The target is ArsD, the arsenical resistance operon trans-acting repressor from Bacteroidales.

Target sequence: MKKIEIFDPAMCCPTGLCGTNINPELMRIAVVIETLKRQGITVIRHNLRDEPQIYVSNQTINDYLQKYGAEALPITLVDGEVTISKTYPTTRQMSEWTGINLDFMSTK

Starting minibinder sequence: GSEEARRRFLKEYGDAIKEGVRKQPSSLVDKLADAIEGAIQADLSVDEFADRLEEIKANLKKLVKSEEDLRLYKIFQILILQFKAAAKKFLAAQ

Structure prediction before any mutation:
């Protein structure tokens, strides 16, 4: 099982229910993370609005943002390495990395 | 219409930046937050606001003395990058 850390952009609502725009990807990833938590798997998640200090102190993230800009967010680290940027991991990727079957969560 | 959307966008992001910097332990926080508020109230275009934030950052750099000040400066730099990314999307949607 791999260590998964997701670094969100600022202004994102973890549930995808922010303002007048509903973001289905935020809703999907939030449900995946909660499901994994119920199975005893912790996915570490940070939000630039709430924890900007982590985006500075994590050298991998800070270097990546300086090079590519904040358009690179969201960024997912798997075992400390940037694996996905600009989008969230798919449900299948999360299943593969954690070893937890998530097929019952098929997206429509 | 579009001027109201611009003012709302800048106020929301400006306030979010102020919240992000106010969480920091630096003695420069109040000065920085006041400068950001001044930019919010100046009724700037999106590009002018981005430029004003860069000016505020440059002035903040001159005042950095402690490690806490340096961390505040670096955090503000990241928050400006986030604003610029959001501004690009906002302008593309106009």
């Amino acid at each position: 099982m791999k260590k998964i850390e997701i670094f969100d952009p600022a202004m994102c609502c973890p549930t995808g229910l922010c303002g007048t725009n509903i973001n289905p990807e935020l809703m999907r990833i939030a449900v995946v993370i909660e499901t994994l938590k119920r199975q005893g798997i912790t996915v570490i998640r940070h939000n630039l609005r709430d924890e900007p200090q982590i985006y500075v102190s994590n050298q991998t993230i800070n270097d990546y943002l300086q090079k590519y800009g904040a358009e690179a967010l969201p960024i997912t680290l798997v075992d400390g390495e940037v694996t996905i940027s600009k989008t969230y991991p798919t449900t299948r990727q999360m299943s593969e990395w954690t070893g937890i079957n998530l097929d019952f969560m098929s997206t429509k | 219409g579009s001027e109201e959307a611009r003012r709302r966008f800048l106020k929301e992001y400006g306030d979010a930046i102020k919240e992000g910097v106010r969480k920091q332990p630096s003695s420069l926080v109040d000065k920085l937050a006041d400068a950001i508020e001044g930019a919010i109230q100046a009724d700037l275009s999106v590009d002018e606001f981005a430029d004003r934030l860069e000016e505020i950052k440059a002035n903040l750099k001159k005042l950095v003395k402690s490690e806490e000040d340096l961390r505040l400066y670096k955090i503000f730099q990241i928050l400006i990058l986030q604003f610029k990314a959001a501004a690009k999307k906002f302008l593309a949607a106009q």

All structures here, and all verdicts on whether an edit helps, hurts or leaves binding alone, are computed rather than measured.

The first mutant, Y13L+K23E, comes out behind the starting design in the prediction. On the binder's helix 1, Y13 rests against the target's M11, and K23 forms a salt bridge with the target's D50. The mutant cannot be placed reliably, so its contacts are unknown. A glutamate facing an aspartate could turn attraction into repulsion, though either edit may be responsible. The starting design remains the template, the best design so far and the base for further edits.

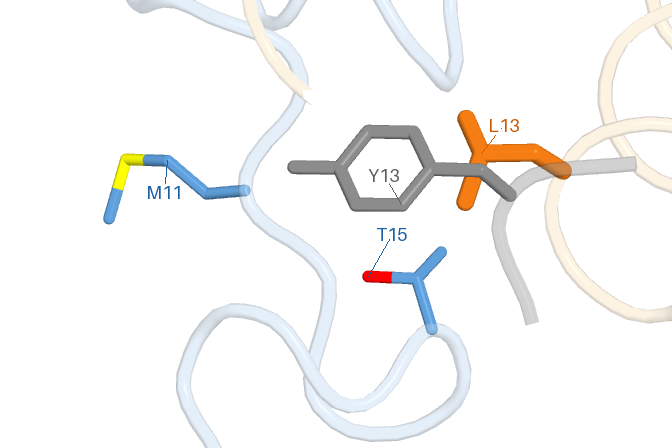
Y13L beside target M11 and T15, with the old side chain in gray, the new one in orange and target residues in blue. Each close-up shows one of several predicted models, with close polar atoms joined by dashes; some don't hold up in repeat predictions, and the text doesn't count them.

Y13M+A86E is more likely to bind, by the model, and becomes the template. Binder position 13 gives up its contact with target M11, and position 86, on helix 4, has no lasting contact before or after. Elsewhere, binder K23 gains a hydrogen bond to the backbone of target R49. That may help, but the edited residues' own contacts don't explain the gain.

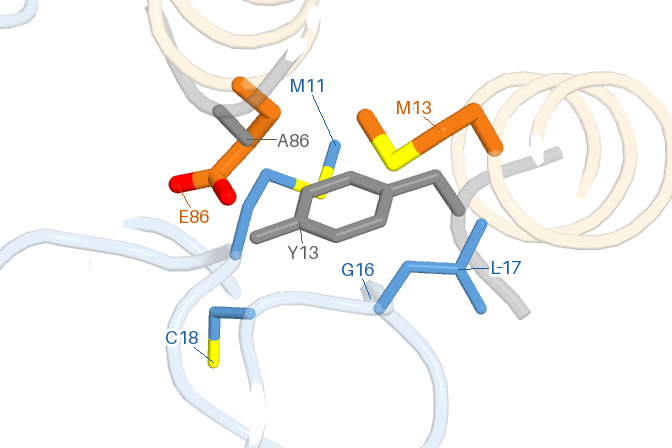
Y13M and A86E, shown with target M11, G16, L17 and C18.

With I78M, the design falls far behind in the prediction. Binder I78 reaches from helix 4 to the target's L48 and L65, and with methionine there the model finds no convincing arrangement. Both side chains are hydrophobic, which suggests that this patch also needs isoleucine's compact, branched shape.

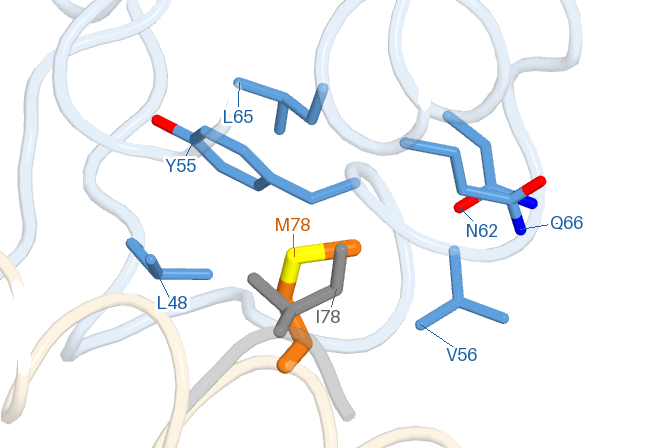
I78M among target L48, Y55, V56, N62, L65 and Q66.

By the model, E12R+I78K is much less likely to bind than the template. Binder E12, on helix 1, has no regular partner on the target, whereas I78K would put a charge against the target's leucines. The complex is again too uncertain to read. Given the result for I78M, losing the isoleucine is the likelier cause.

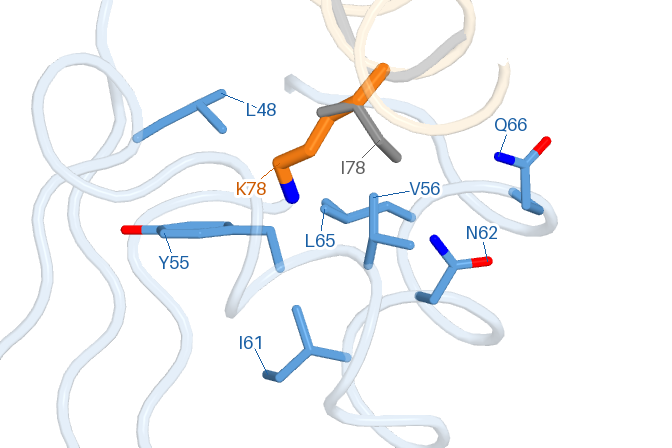
I78K laid onto the earlier design's pose, near target residues including L48, Y55, V56 and L65.

Q41D+R52K comes out about level in the prediction, and the template stays. These binder positions lie on helices 2 and 3, and neither engages the target in its old or new form. That probably explains why the added negative charge and the exchange of basic residues matter so little.

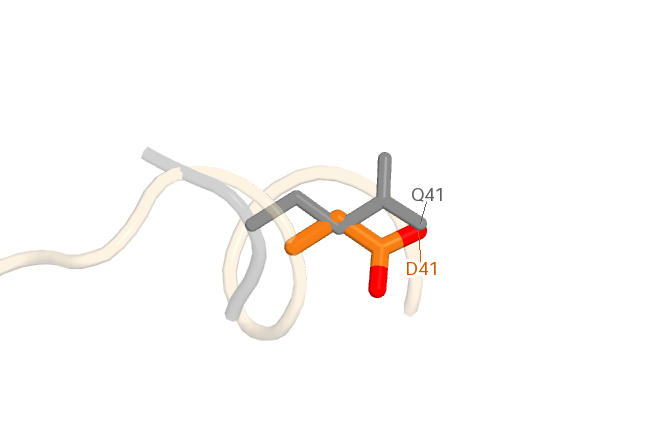
Q41D on the binder, with no target residue near enough to draw.

A16K makes the design less likely to bind, by the model. The alanine, on the binder's helix 1, has no consistent contact, but lysine brings a positive charge close to the target's R49. The binder shifts, and its K23 loses the hydrogen bond to that arginine's backbone. Repulsion between like charges is a plausible cause.

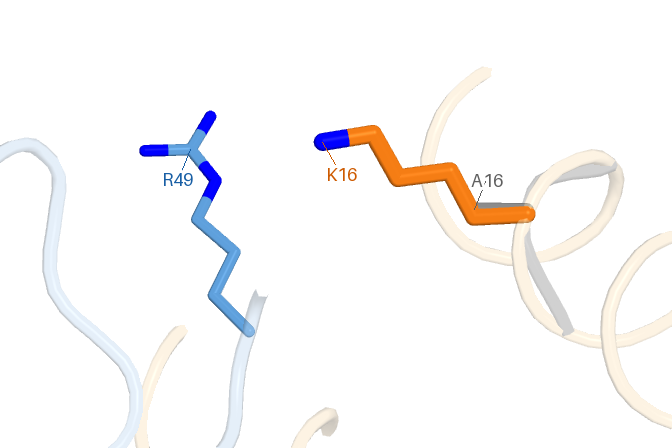
A16K next to target R49, with the old binder laid onto the new pose.

The prediction puts F9L+K74T far behind. In the template, helix 4's K74 lies against target V56, while helix 1's F9 makes no sustained contact with the target. The mutant has no trustworthy placement. Threonine may be too short to replace the hydrocarbon stretch of lysine, or losing phenylalanine may unsettle the binder's own fold, and this pair cannot separate the two.

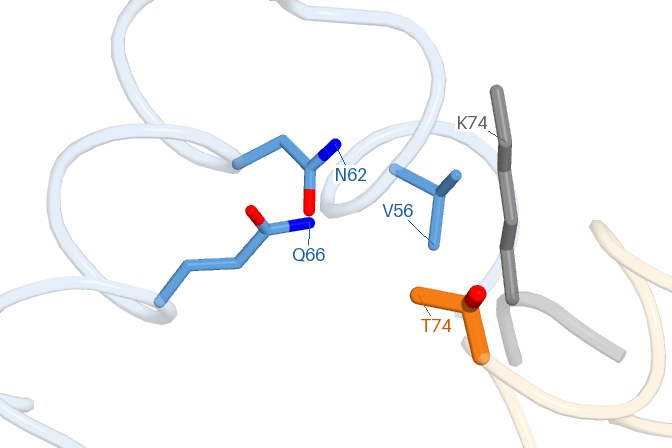
K74T with target V56, N62 and Q66.

G20V comes out ahead in the prediction and is carried forward. Glycine at this spot on the binder's helix 1 has no side chain to offer, while valine nestles against the target's R49 and P52. It probably fills a gap, since a proline ring and the stem of an arginine both suit a small nonpolar neighbor.

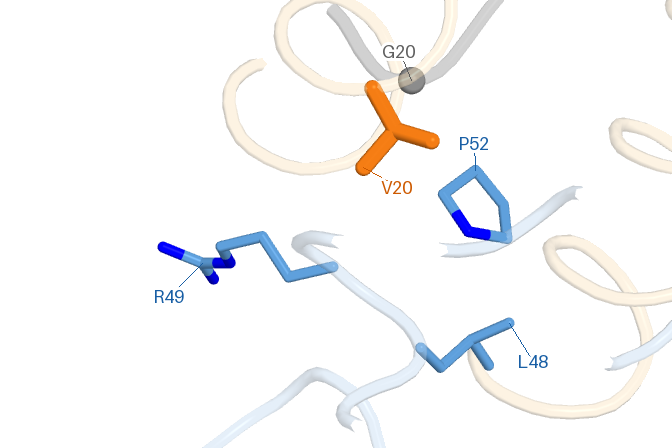
G20V facing target L48, R49 and P52.

The next mutant, R71M, is more likely to bind, by the model, and takes over as the template. The arginine on the binder's helix 4 only grazes target Q53, whereas methionine settles against both Q53 and V56. Target Q53 also gains a hydrogen bond with binder Q24 and renews its contact with binder I75. An uncharged, flexible side chain seems to let this whole region fit more closely.

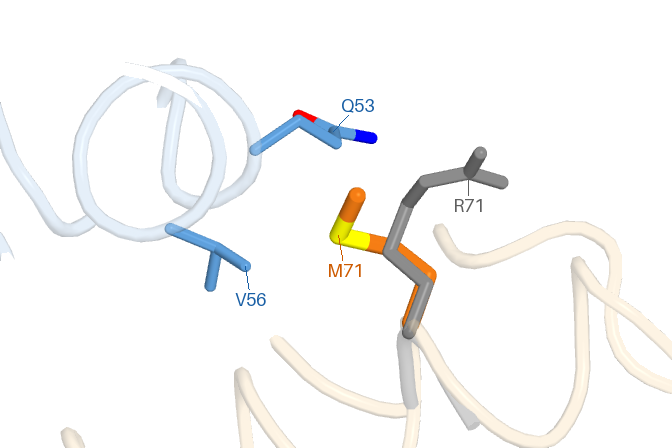
R71M alongside target Q53 and V56.

Q24Y drops the design far behind in the prediction. Q24, in a binder loop, hydrogen-bonds to target Q53, and tyrosine finds no stable contact in its place. Binder I75 also loses touch with target Q53, as does binder L79 with target L48. The bulky ring apparently costs a polar link and disturbs the seating of helix 4 as well.

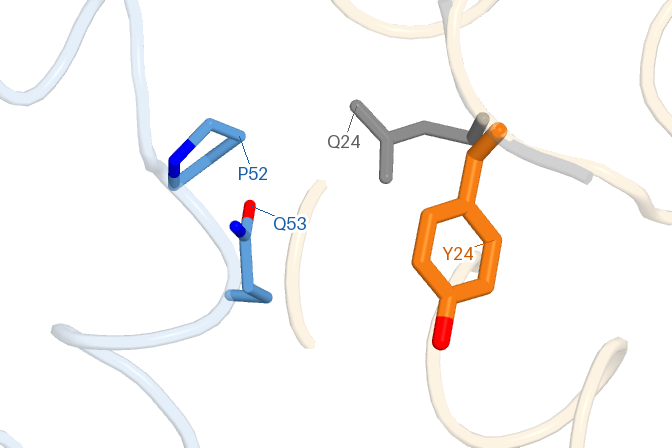
Q24Y near target P52 and Q53.

K23R+E67P is about as likely to bind as the template, by the model, and is not kept. Binder position 23 trades its salt bridge with target D50 for a hydrogen bond to the backbone of target R49, perhaps an even exchange. Position 67 lies early in the binder's helix 4, where proline tends to be tolerated, and has no persistent target contact either way.

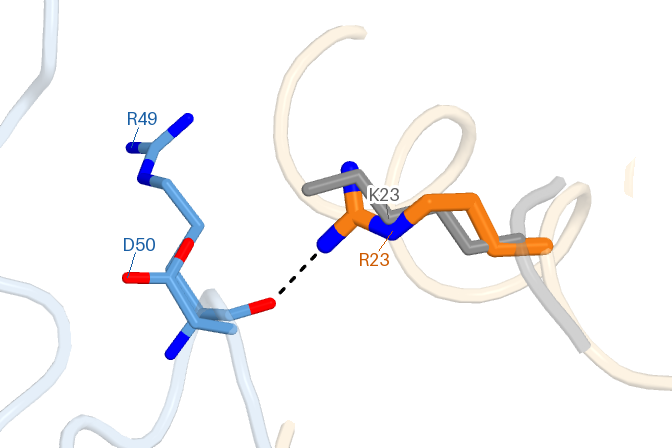
K23R with target R49 and D50.

For I75M+Q82N, the model finds binding much less likely. Both edits are on the binder's helix 4. Methionine at 75 keeps isoleucine's contacts with target P52 and Q53. Binder Q82 hydrogen-bonds to the backbone of target A10 and touches A10 and A70, but the shorter asparagine meets only target L48. The hydrogen bond from binder Q77 to target Q66 also disappears. Lost reach at 82 is a reasonable explanation, though I75M may contribute.

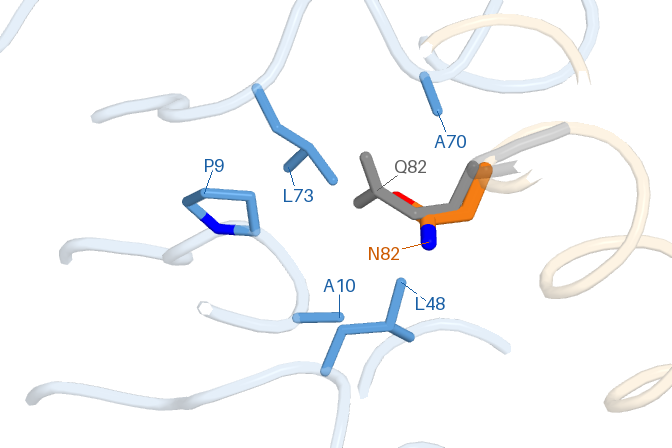
Q82N amid target P9, A10, L48, A70 and L73.

M13F+Q82M lands behind the template in the prediction. Neither residue at binder position 13 holds a contact with the target. Methionine at 82 lies against the target's P9, A10, L48 and A70, but cannot make glutamine's hydrogen bond to the A10 backbone. The site may prefer a polar tip to broader nonpolar contact, although the phenylalanine's effect is not isolated.

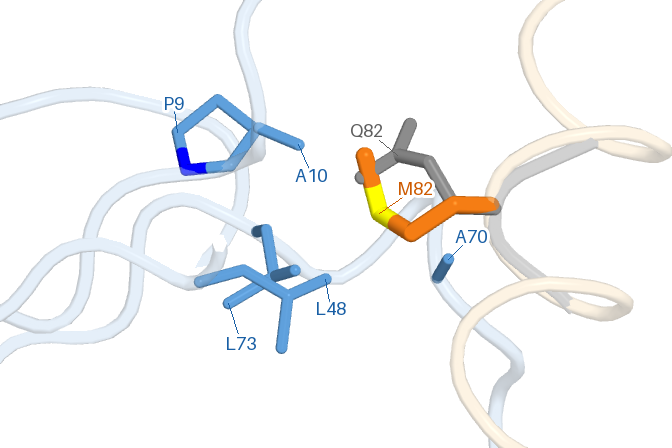
Q82M surrounded by target P9, A10, L48, A70 and L73.

M13Q+A16M moves ahead in the prediction, and both edits enter the template. Binder position 13 still has no steady partner, but methionine at 16 now reaches target A10. Unlike lysine at the same position, it adds length without charge, which may account for the gain. Binder Q82 meanwhile loses its hydrogen bond to target A10 and its contact with target A70, so that bond appears dispensable, at least in this setting.

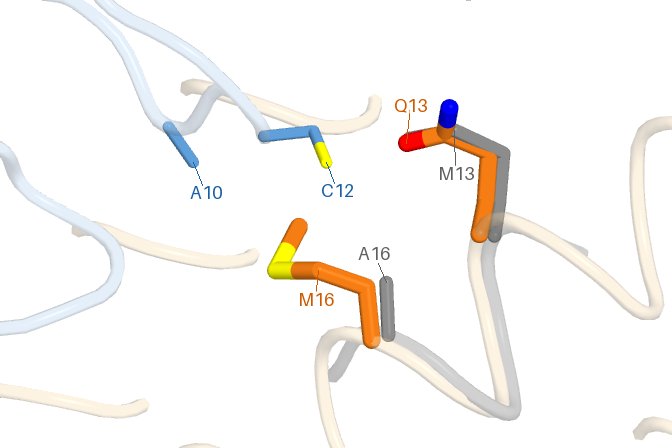
A16M and M13Q, shown with target A10 and C12.

A85N leaves the predicted chance of binding about the same, so the template keeps its alanine. Either residue at this point on the binder's helix 4 sits against the target's A70 and E71. There seems to be room for a slightly larger, polar group, but no reward for it.

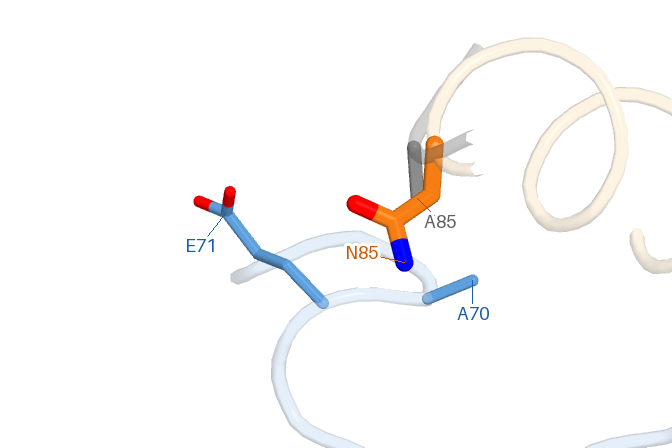
A85N beside target A70 and E71.

I75Y+A85M is far less likely to bind, by the model. In the template, binder I75 fits against target P52 and Q53, and binder A85 against target A70 and E71. No dependable complex emerges for the mutant. Larger side chains at both spots could crowd helix 4 off the target, but neither edit can be blamed alone.

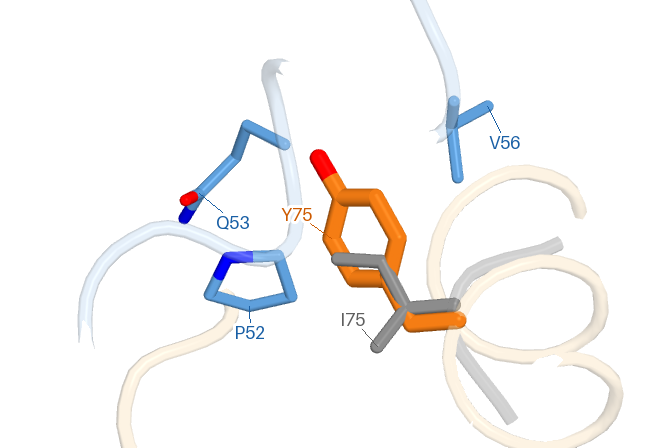
I75Y with target P52, Q53 and V56.

V20I+Q82E roughly ties with the template in the prediction and is not adopted. Isoleucine at binder position 20 touches target R49 and P52, just as valine does. Glutamate at 82 keeps the contacts with target A10 and L48 and restores the hydrogen bond to the A10 backbone. Both replacements resemble the old side chains in shape, which may be why little changes.

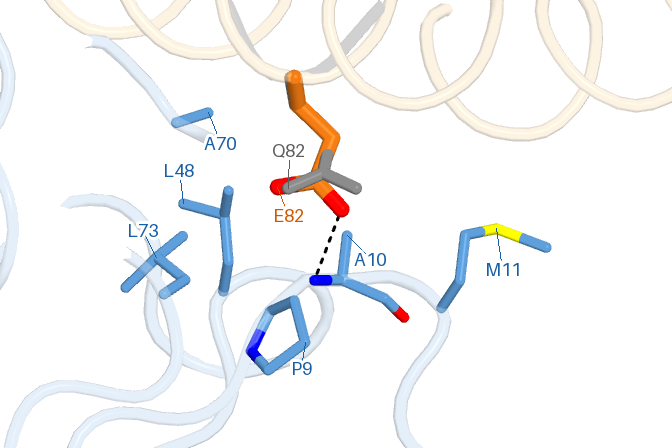
Q82E among target P9, A10, M11, L48, A70 and L73.

The best design overall is the template left by M13Q+A16M. It differs from the start by Y13Q+A16M+G20V+R71M+A86E and comes out far ahead of it in the prediction, with a confidently modelled interface.

Final sequence: GSEEARRRFLKEQGDMIKEVVRKQPSSLVDKLADAIEGAIQADLSVDEFADRLEEIKANLKKLVKSEEDLMLYKIFQILILQFKAEAKKFLAAQ

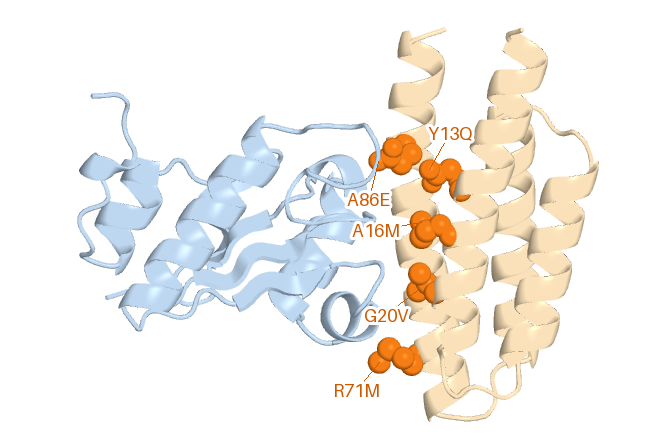
The whole final complex, with the target in pale blue, the binder in pale orange and the side chains that differ from the start as orange spheres.

Against ArsD, the predictions favor a binder whose helix 4 presents a closely fitted, mostly nonpolar face. At its center, I78 meets the target's L48, Y55, V56 and L65, and isoleucine is strongly preferred to methionine. Binder L79 and L81 flank it, touching target L48 and L65 respectively. Binder M71, K74 and I75 cover the target's P52, Q53 and V56, with methionine preferred to arginine at 71. Binder position 82 appears to suit a polar side chain of glutamine's length, and 85 accepts alanine or asparagine.

On helix 1, the predictions favor nonpolar side chains that reach the target: valine, or probably isoleucine, at 20 and, on the evidence of a paired edit, methionine at 16. Polar links complete the modelled interface. Binder E19 and K88 form salt bridges with target R49 and E71, while binder Q24 and Q77 hydrogen-bond to target Q53 and Q66.

The model disfavors replacing the binder's I78 with methionine, putting a positive charge at 16 beside target R49, and swapping Q24 for a bulky ring. Paired edits also suggest avoiding a charge at 78, an acid at 23 opposite target D50, shorter side chains at 74 or 82, and extra bulk at 75 and 85.